# Side-chain changes in a minibinder against phosphoribosyl-ATP pyrophosphohydrolase

A surface that mixes exposed nonpolar side chains with lysines poses a double chemical problem: a binder has to shield the former from water while leaving the charges either solvated or paired. The site examined here, on a phosphoribosyl-ATP pyrophosphohydrolase from Pseudomonadota, was such a surface, built from both loops and helices.

Target sequence: MTLIKQIEDWFKAAMPEPTDDNRRVQLGCHLEEVDEMMEATSVGNPLICEDLSGYMTDNNLSLSVIASKLKKGLFNQVKIRDKTAFADALADQIVTAIGLAYMHGIDIEGALNEVNRSNWSKFVDGKPVFDENGKIKKGDGYTPPDLSKFVGDKK

Starting minibinder, 63 residues: MTYREQLLDLKEVTFDAYVDDVQKVLDKEKAGKISKATADQMIDILTNDYKAFVALIDAKLAE

Predicted starting complex, target first:
Amino acid sequence: MTLIKQIEDWFKAAMPEPTDDNRRVQLGCHLEEVDEMMEATSVGNPLICEDLSGYMTDNNLSLSVIASKLKKGLFNQVKIRDKTAFADALADQIVTAIGLAYMHGIDIEGALNEVNRSNWSKFVDGKPVFDENGKIKKGDGYTPPDLSKFVGDKK
Amino acid sequence: MTYREQLLDLKEVTFDAYVDDVQKVLDKEKAGKISKATADQMIDILTNDYKAFVALIDAKLAE
């Protein structure tokens, strides 16, 4: 039995008939772990401020705006303040995502296998190929993931 | 590159990021994934964020 299945079985034992309230609370639990991960980090841009946590709070930045600034280098310095808390948040994101999938009738192990297959199909002759910006290219054998068979009929 | 030149460059990158983020919202609206009302709200949020971040850069330029 895989670790993913063991975690799913824990949720089945705790919630054999997930309710709409269970799904709602679980979504909140997953988002809380993302927030805890961010609390374990210090994000900044040394040109303007070493720690922009106050700026994020004062301007009510959404997660999508924070993500864009990180990806585009407007927030270009990330430090891990508490490595144990950061690791705990990462593990809890995985656990809460498995629970959320179970509560929505999603075969998360099947979905992960398909995503992993697709990601490996980007490689050429077992090796990554990068563009001039350092992003991995989709090699000729690439096929996108198809998750349709893992999402079930509902609930 | 001088500190002032780096701040001016960051300001240009900030504008380019804002334009790209707005375009992604407009693309979602065109694809029917969000309503015009939702797109207008998202663009308003992005515009206010852009203004706030530029103000932070401008404060450093004025020092």

The structures were computed, and every verdict on binding came from a prediction about the modelled interface, never from a measurement. Each variant was made from, and compared with, the incumbent, meaning the best design up to that point. Changes always refer to the binder, which met the target with two helices.

## The target's L47–I48 loop and polar rim

The first variant, L7W, enlarged a helix 1 leucine that rested against target L47. The change sharply lowered predicted affinity. W7 reached target I48 as well as L47, but binder Y3 lost its hydrogen bond to the target backbone, and binder A52 and K60 lost contact with target Y55 and I48, respectively. The indole may have been too bulky to fit without shifting the binder.

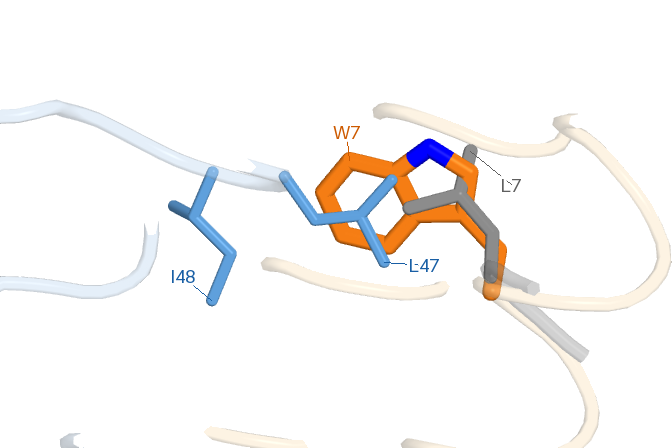
L7W beside target L47 and I48, with the old side chain gray, the new one orange and target residues blue. These views use one predicted model apiece and draw its polar contacts as dashes; the discussion ignores those that don't recur across predictions.

L7D/K60N altered the same leucine together with a helix 2 lysine that lay against target I48. In the model, the pair appeared to leave the binder far worse at binding. No reliable placement on the target emerged, so new contacts could not be read. Short polar side chains probably covered this nonpolar loop poorly, although either change could have been responsible.

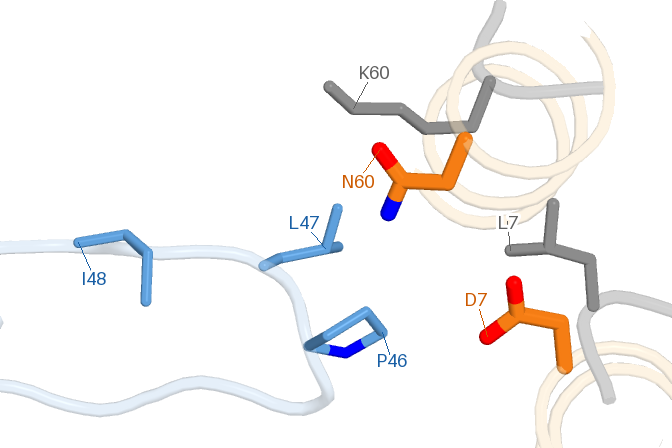
L7D/K60N with target P46, L47 and I48.

D21E/L46M lengthened a helix 1 aspartate, which hydrogen-bonded to target S68 and formed a salt bridge with K72, and replaced a helix 2 leucine that only grazed target V65. The variant was predicted to be about neutral for binding. E21 kept the bond to S68 but lost the salt bridge, M46 made no lasting contact, and binder T14 and A17 came against target L74. Gains and losses may have cancelled, and the starting design remained the incumbent.

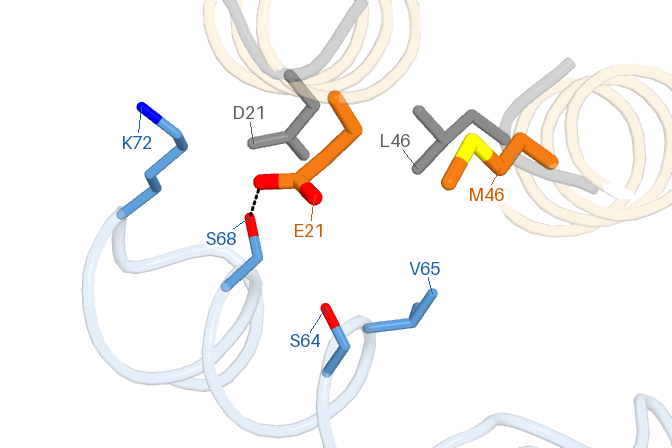
D21E/L46M with target S64, V65, S68 and K72.

## Helix 2 and the surface around target Y55

A52S/L56Y changed an alanine touching target Y55 and a leucine touching target I48 and Y55. Predicted affinity stayed essentially unchanged, and neither change was kept. S52 hydrogen-bonded to target N59, while Y56 extended the leucine's reach to target C49 and L52. The contacts did not explain why this broader coverage brought no gain.

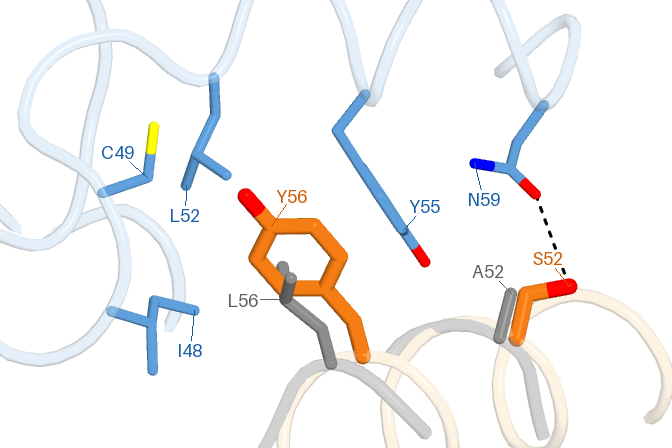
A52S/L56Y with target I48, C49, L52, Y55 and N59.

K24E/L56F reversed the charge of a helix 1 lysine lying close to target K72, and again replaced the leucine against target I48 and Y55. The modelled binder appeared better at binding and became the incumbent. F56 covered target I48, C49, L52 and Y55, binder K60 gained a hydrogen bond to the I48 backbone, and E24 only brushed K72. Wider nonpolar burial and relief of charge repulsion were both plausible reasons, and this variant could not separate them.

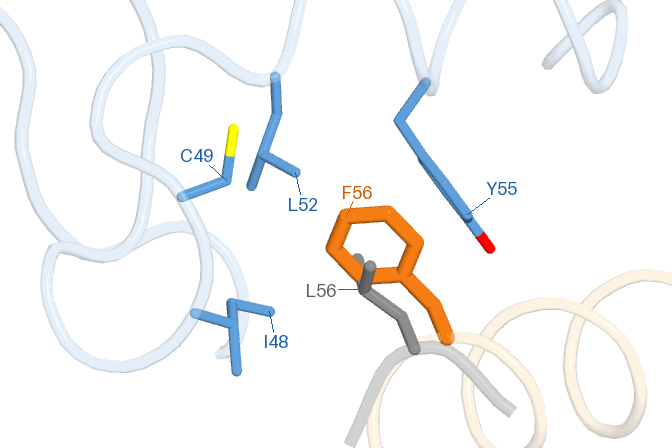
L56F with target I48, C49, L52 and Y55.

D49E/A52W altered an aspartate that touched target V65 and paired with K69, along with the alanine, now only lightly in contact with target Y55 and N59. Relative to the incumbent, the pair was predicted to be detrimental. E49 kept the salt bridge and added hydrogen bonds to target Y55, while W52 lay against target Y55, N59 and L61. These richer contacts did not account for the decline.

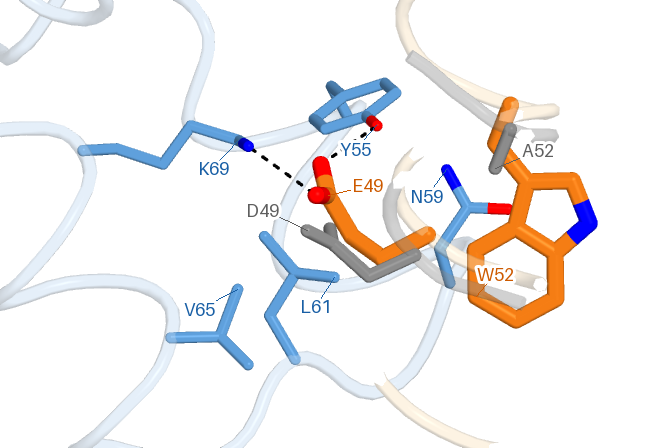
D49E/A52W with target Y55, N59, L61, V65 and K69.

A52M/F56K replaced that alanine and the phenylalanine spanning target I48, C49, L52 and Y55. Computed affinity fell steeply. M52 settled against target Y55 and N59, and K56 formed a salt bridge with target E50 but left I48, C49 and L52. An exposed ion pair was probably poor compensation for the lost nonpolar cover, though M52 may also have contributed.

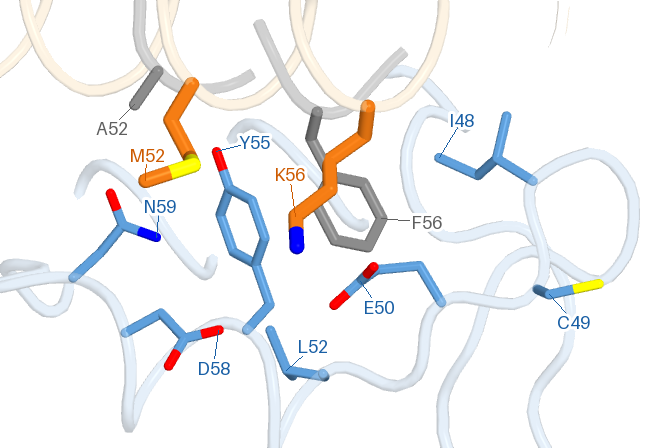
A52M/F56K with target I48, C49, E50, L52, Y55 and N59.

F53Y/F56D changed the same ring and its helix 2 neighbor F53, which contacted target I48, Y55, K69, L74 and F75. In the model, the binder appeared much worse at binding. Y53 gained a hydrogen bond to the backbone of target L74 but lost Y55, and D56 made only glancing contacts. A carboxylate facing nonpolar residues was a likely liability, and the tyrosine's own effect could not be isolated.

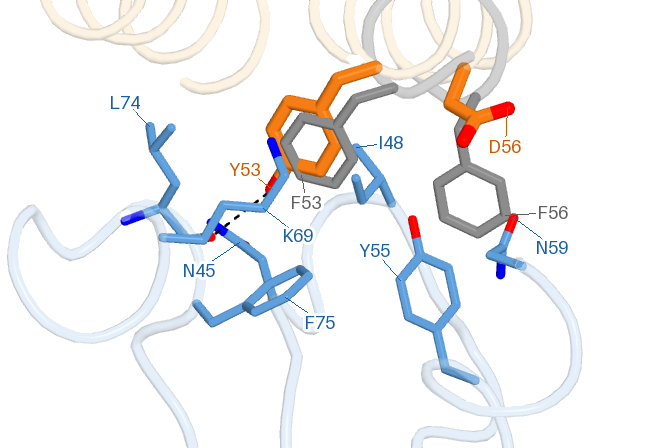
F53Y/F56D with target I48, Y55, N59, K69, L74 and F75.

## Contacts around target K72 and L74

R4K/D20E made conservative changes in helix 1, at an arginine with no persistent target contact and an aspartate paired with target K72. The variant was likely neutral for binding, by prediction, and was not retained. K4 stayed clear of the target and E20 preserved the salt bridge, suggesting that either acid could reach the flexible lysine.

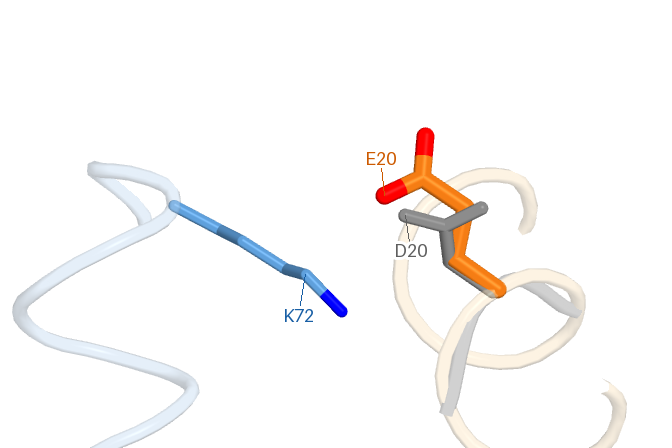
D20E with target K72.

A17W enlarged a helix 1 alanine that touched target K72. It left predicted affinity about where it was. W17 still lay against K72, while binder V13, D21 and D49 lost contacts with target L74, S68 and V65, respectively. The ring seemed to be accommodated without finding a new partner, and the incumbent stood.

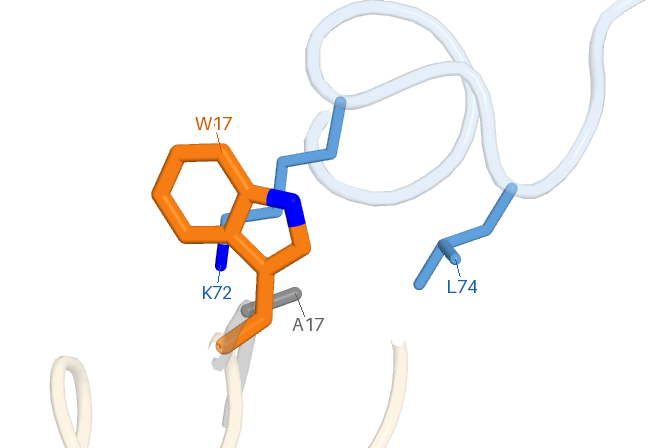
A17W with target K72 and L74.

F53A/F56N removed both helix 2 rings, which together covered the target from I48 and Y55 across to L74 and F75. The resulting binder appeared far worse at binding in the model. A53 merely skimmed target K69, and N56 scarcely reached target I48. The small replacements presumably left much of the nonpolar surface unfilled.

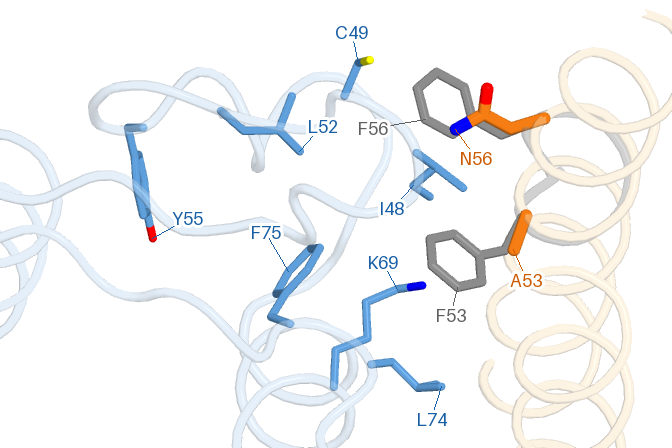
F53A/F56N with target I48, C49, L52, Y55, K69, L74 and F75.

V13F placed a ring where a helix 1 valine touched target L74. It was predicted to be roughly neutral and was not carried forward. F13 contacted both K72 and L74 of the target, so additional bulk here seemed tolerated but of little use.

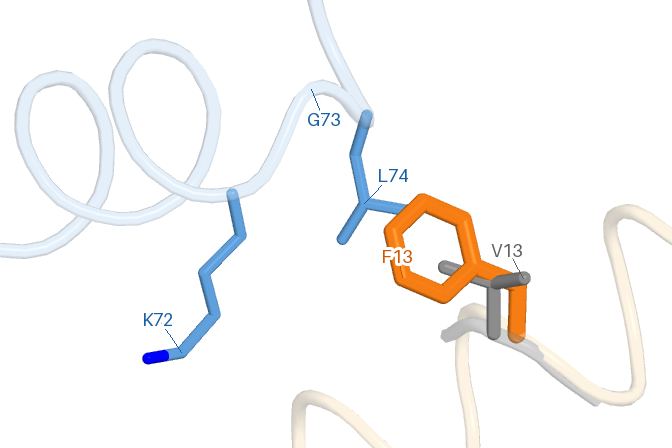
V13F with target K72, G73 and L74.

T14H/D20E replaced a helix 1 threonine in slight contact with target L74 and again lengthened the aspartate paired with target K72. Predicted affinity dropped markedly. H14 pressed against L74, binder V13 lost its contact there, and E20 kept the salt bridge. Because D20E had been tolerated alongside R4K, suspicion fell on the larger, polar imidazole, although it was never tried alone.

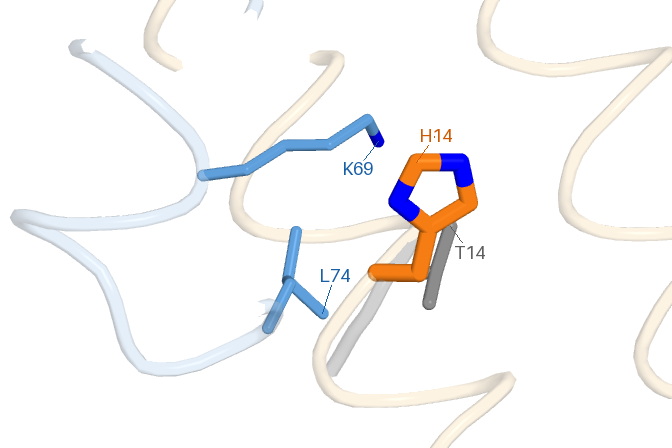
T14H with target K69 and L74.

A17V added two methyl groups to the alanine beside target K72. In the model it appeared to improve binding, and the variant became the incumbent. V17 touched target L74 as well as K72, and binder T14 took over from V13 against L74. A compact branched side chain apparently filled the space between the lysine and the leucine in a way that tryptophan had not.

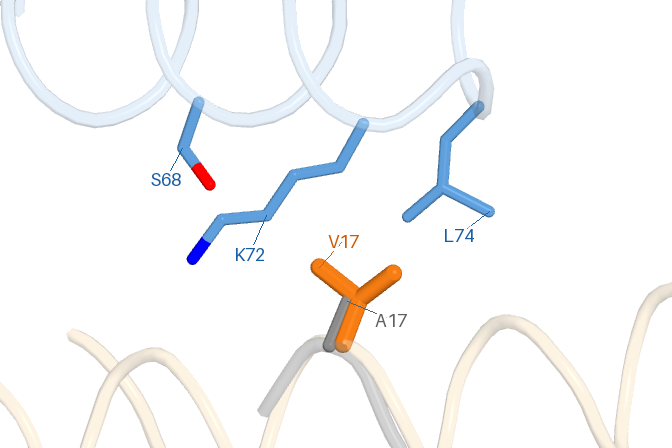
A17V with target S68, K72 and L74.

## The surface surrounding target I48

F56I exchanged the ring over target I48, C49, L52 and Y55 for a branched aliphatic side chain. The change was predicted to be detrimental relative to the incumbent. I56 kept I48 and Y55 but fell short of C49 and L52, and binder K60 lost its backbone hydrogen bond to I48. New contacts from binder D49 and A52 to target Y55 did not make up the difference. This single change suggested that the ring's reach mattered beyond its nonpolar character.

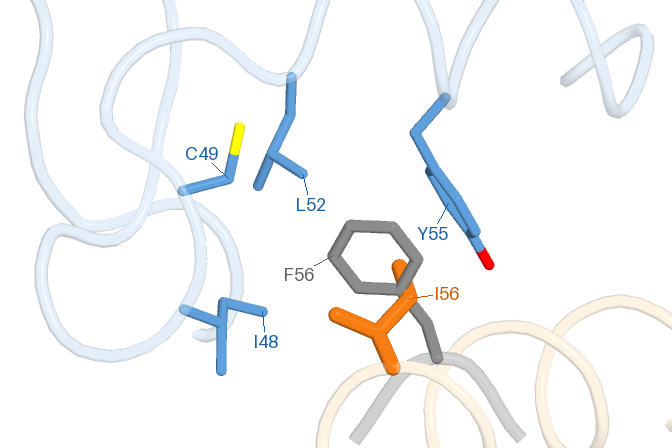
F56I with target I48, C49, L52 and Y55.

F53I made the same exchange at the ring contacting target I48, Y55, K69, L74 and F75. It greatly reduced predicted affinity. The complex could no longer be modelled with confidence, leaving no contacts to interpret. Isoleucine probably lacked the length and flat face needed to bridge these residues.

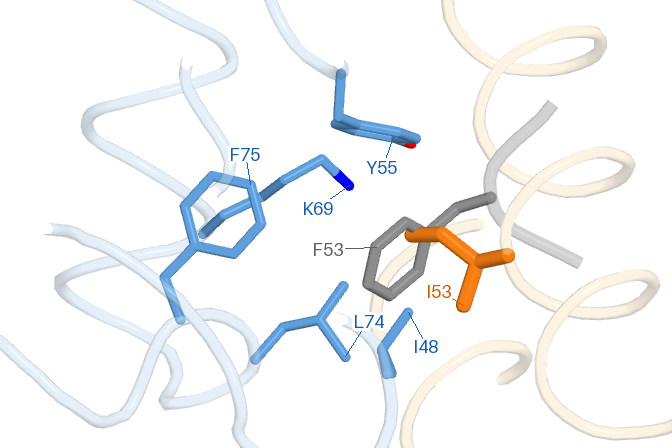
F53I with target I48, Y55, K69, L74 and F75.

L7F/V13N changed the leucine against target L47 and the valine that now only grazed target L74. The modelled binder appeared better at binding, and both changes were kept. F7 touched target L47 and I48, N13 remained marginal, and binder Y3 and K60 lost their hydrogen bonds to the target backbone. A phenyl ring may have covered the loop without the bulk of the indole tried earlier, but a contribution from N13 could not be excluded.

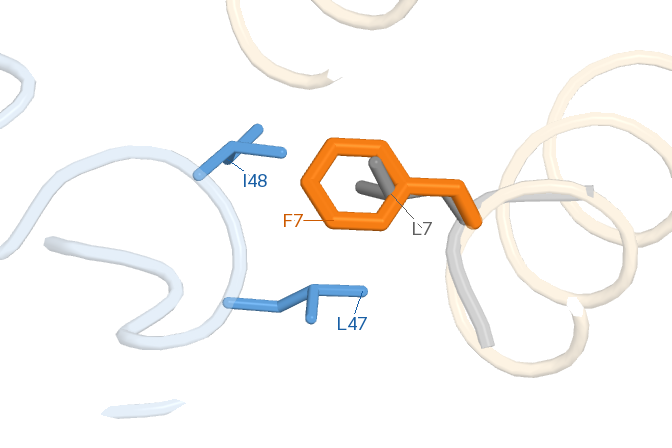
L7F with target L47 and I48.

## The interface as a whole

The best design carried L7F/V13N/A17V/K24E/L56F and was predicted to bind far better than the starting minibinder. Its interface was modelled with confidence, and E24 now formed a salt bridge with target K72.

Final sequence: MTYREQFLDLKENTFDVYVDDVQEVLDKEKAGKISKATADQMIDILTNDYKAFVAFIDAKLAE

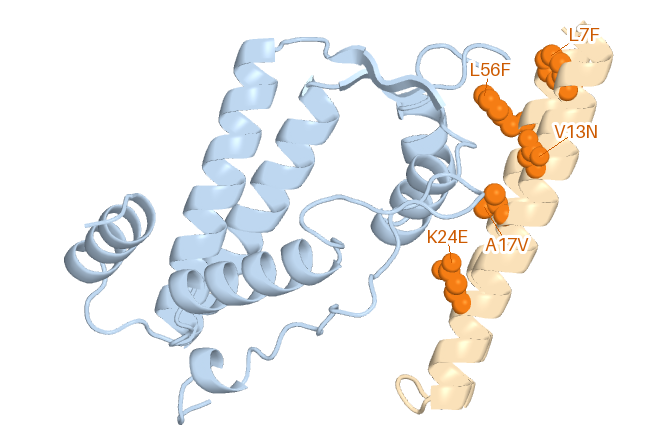
The final complex, with the target pale blue, the binder pale orange and side chains that differ from the start shown as orange spheres.

The predictions favored a nonpolar center carried by phenylalanines at binder positions 53 and 56, the first bridging target I48, Y55, L74 and F75, and the second spanning target I48, C49, L52 and Y55. In helix 1 they favored a compact valine at 17 against target K72 and L74 and, with less certainty, phenylalanine at 7 beside binder L10 over the target's L47–I48 loop. At the rim, the preferred design presented acids at 20, 21 and 24 to target K72 and at 49 to target K69.

The predictions argued against isoleucine in place of either helix 2 ring and against tryptophan at 7. Variants with charged or small polar residues at 7 or 56, alanine at 53, histidine at 14 or bulky residues at 52 also fared poorly, although each carried a second change. Extra bulk at 13, tryptophan at 17 and longer acids at 20 or 21 brought no predicted gain, and added hydrogen bonds or salt bridges did not offset lost cover of the nonpolar center.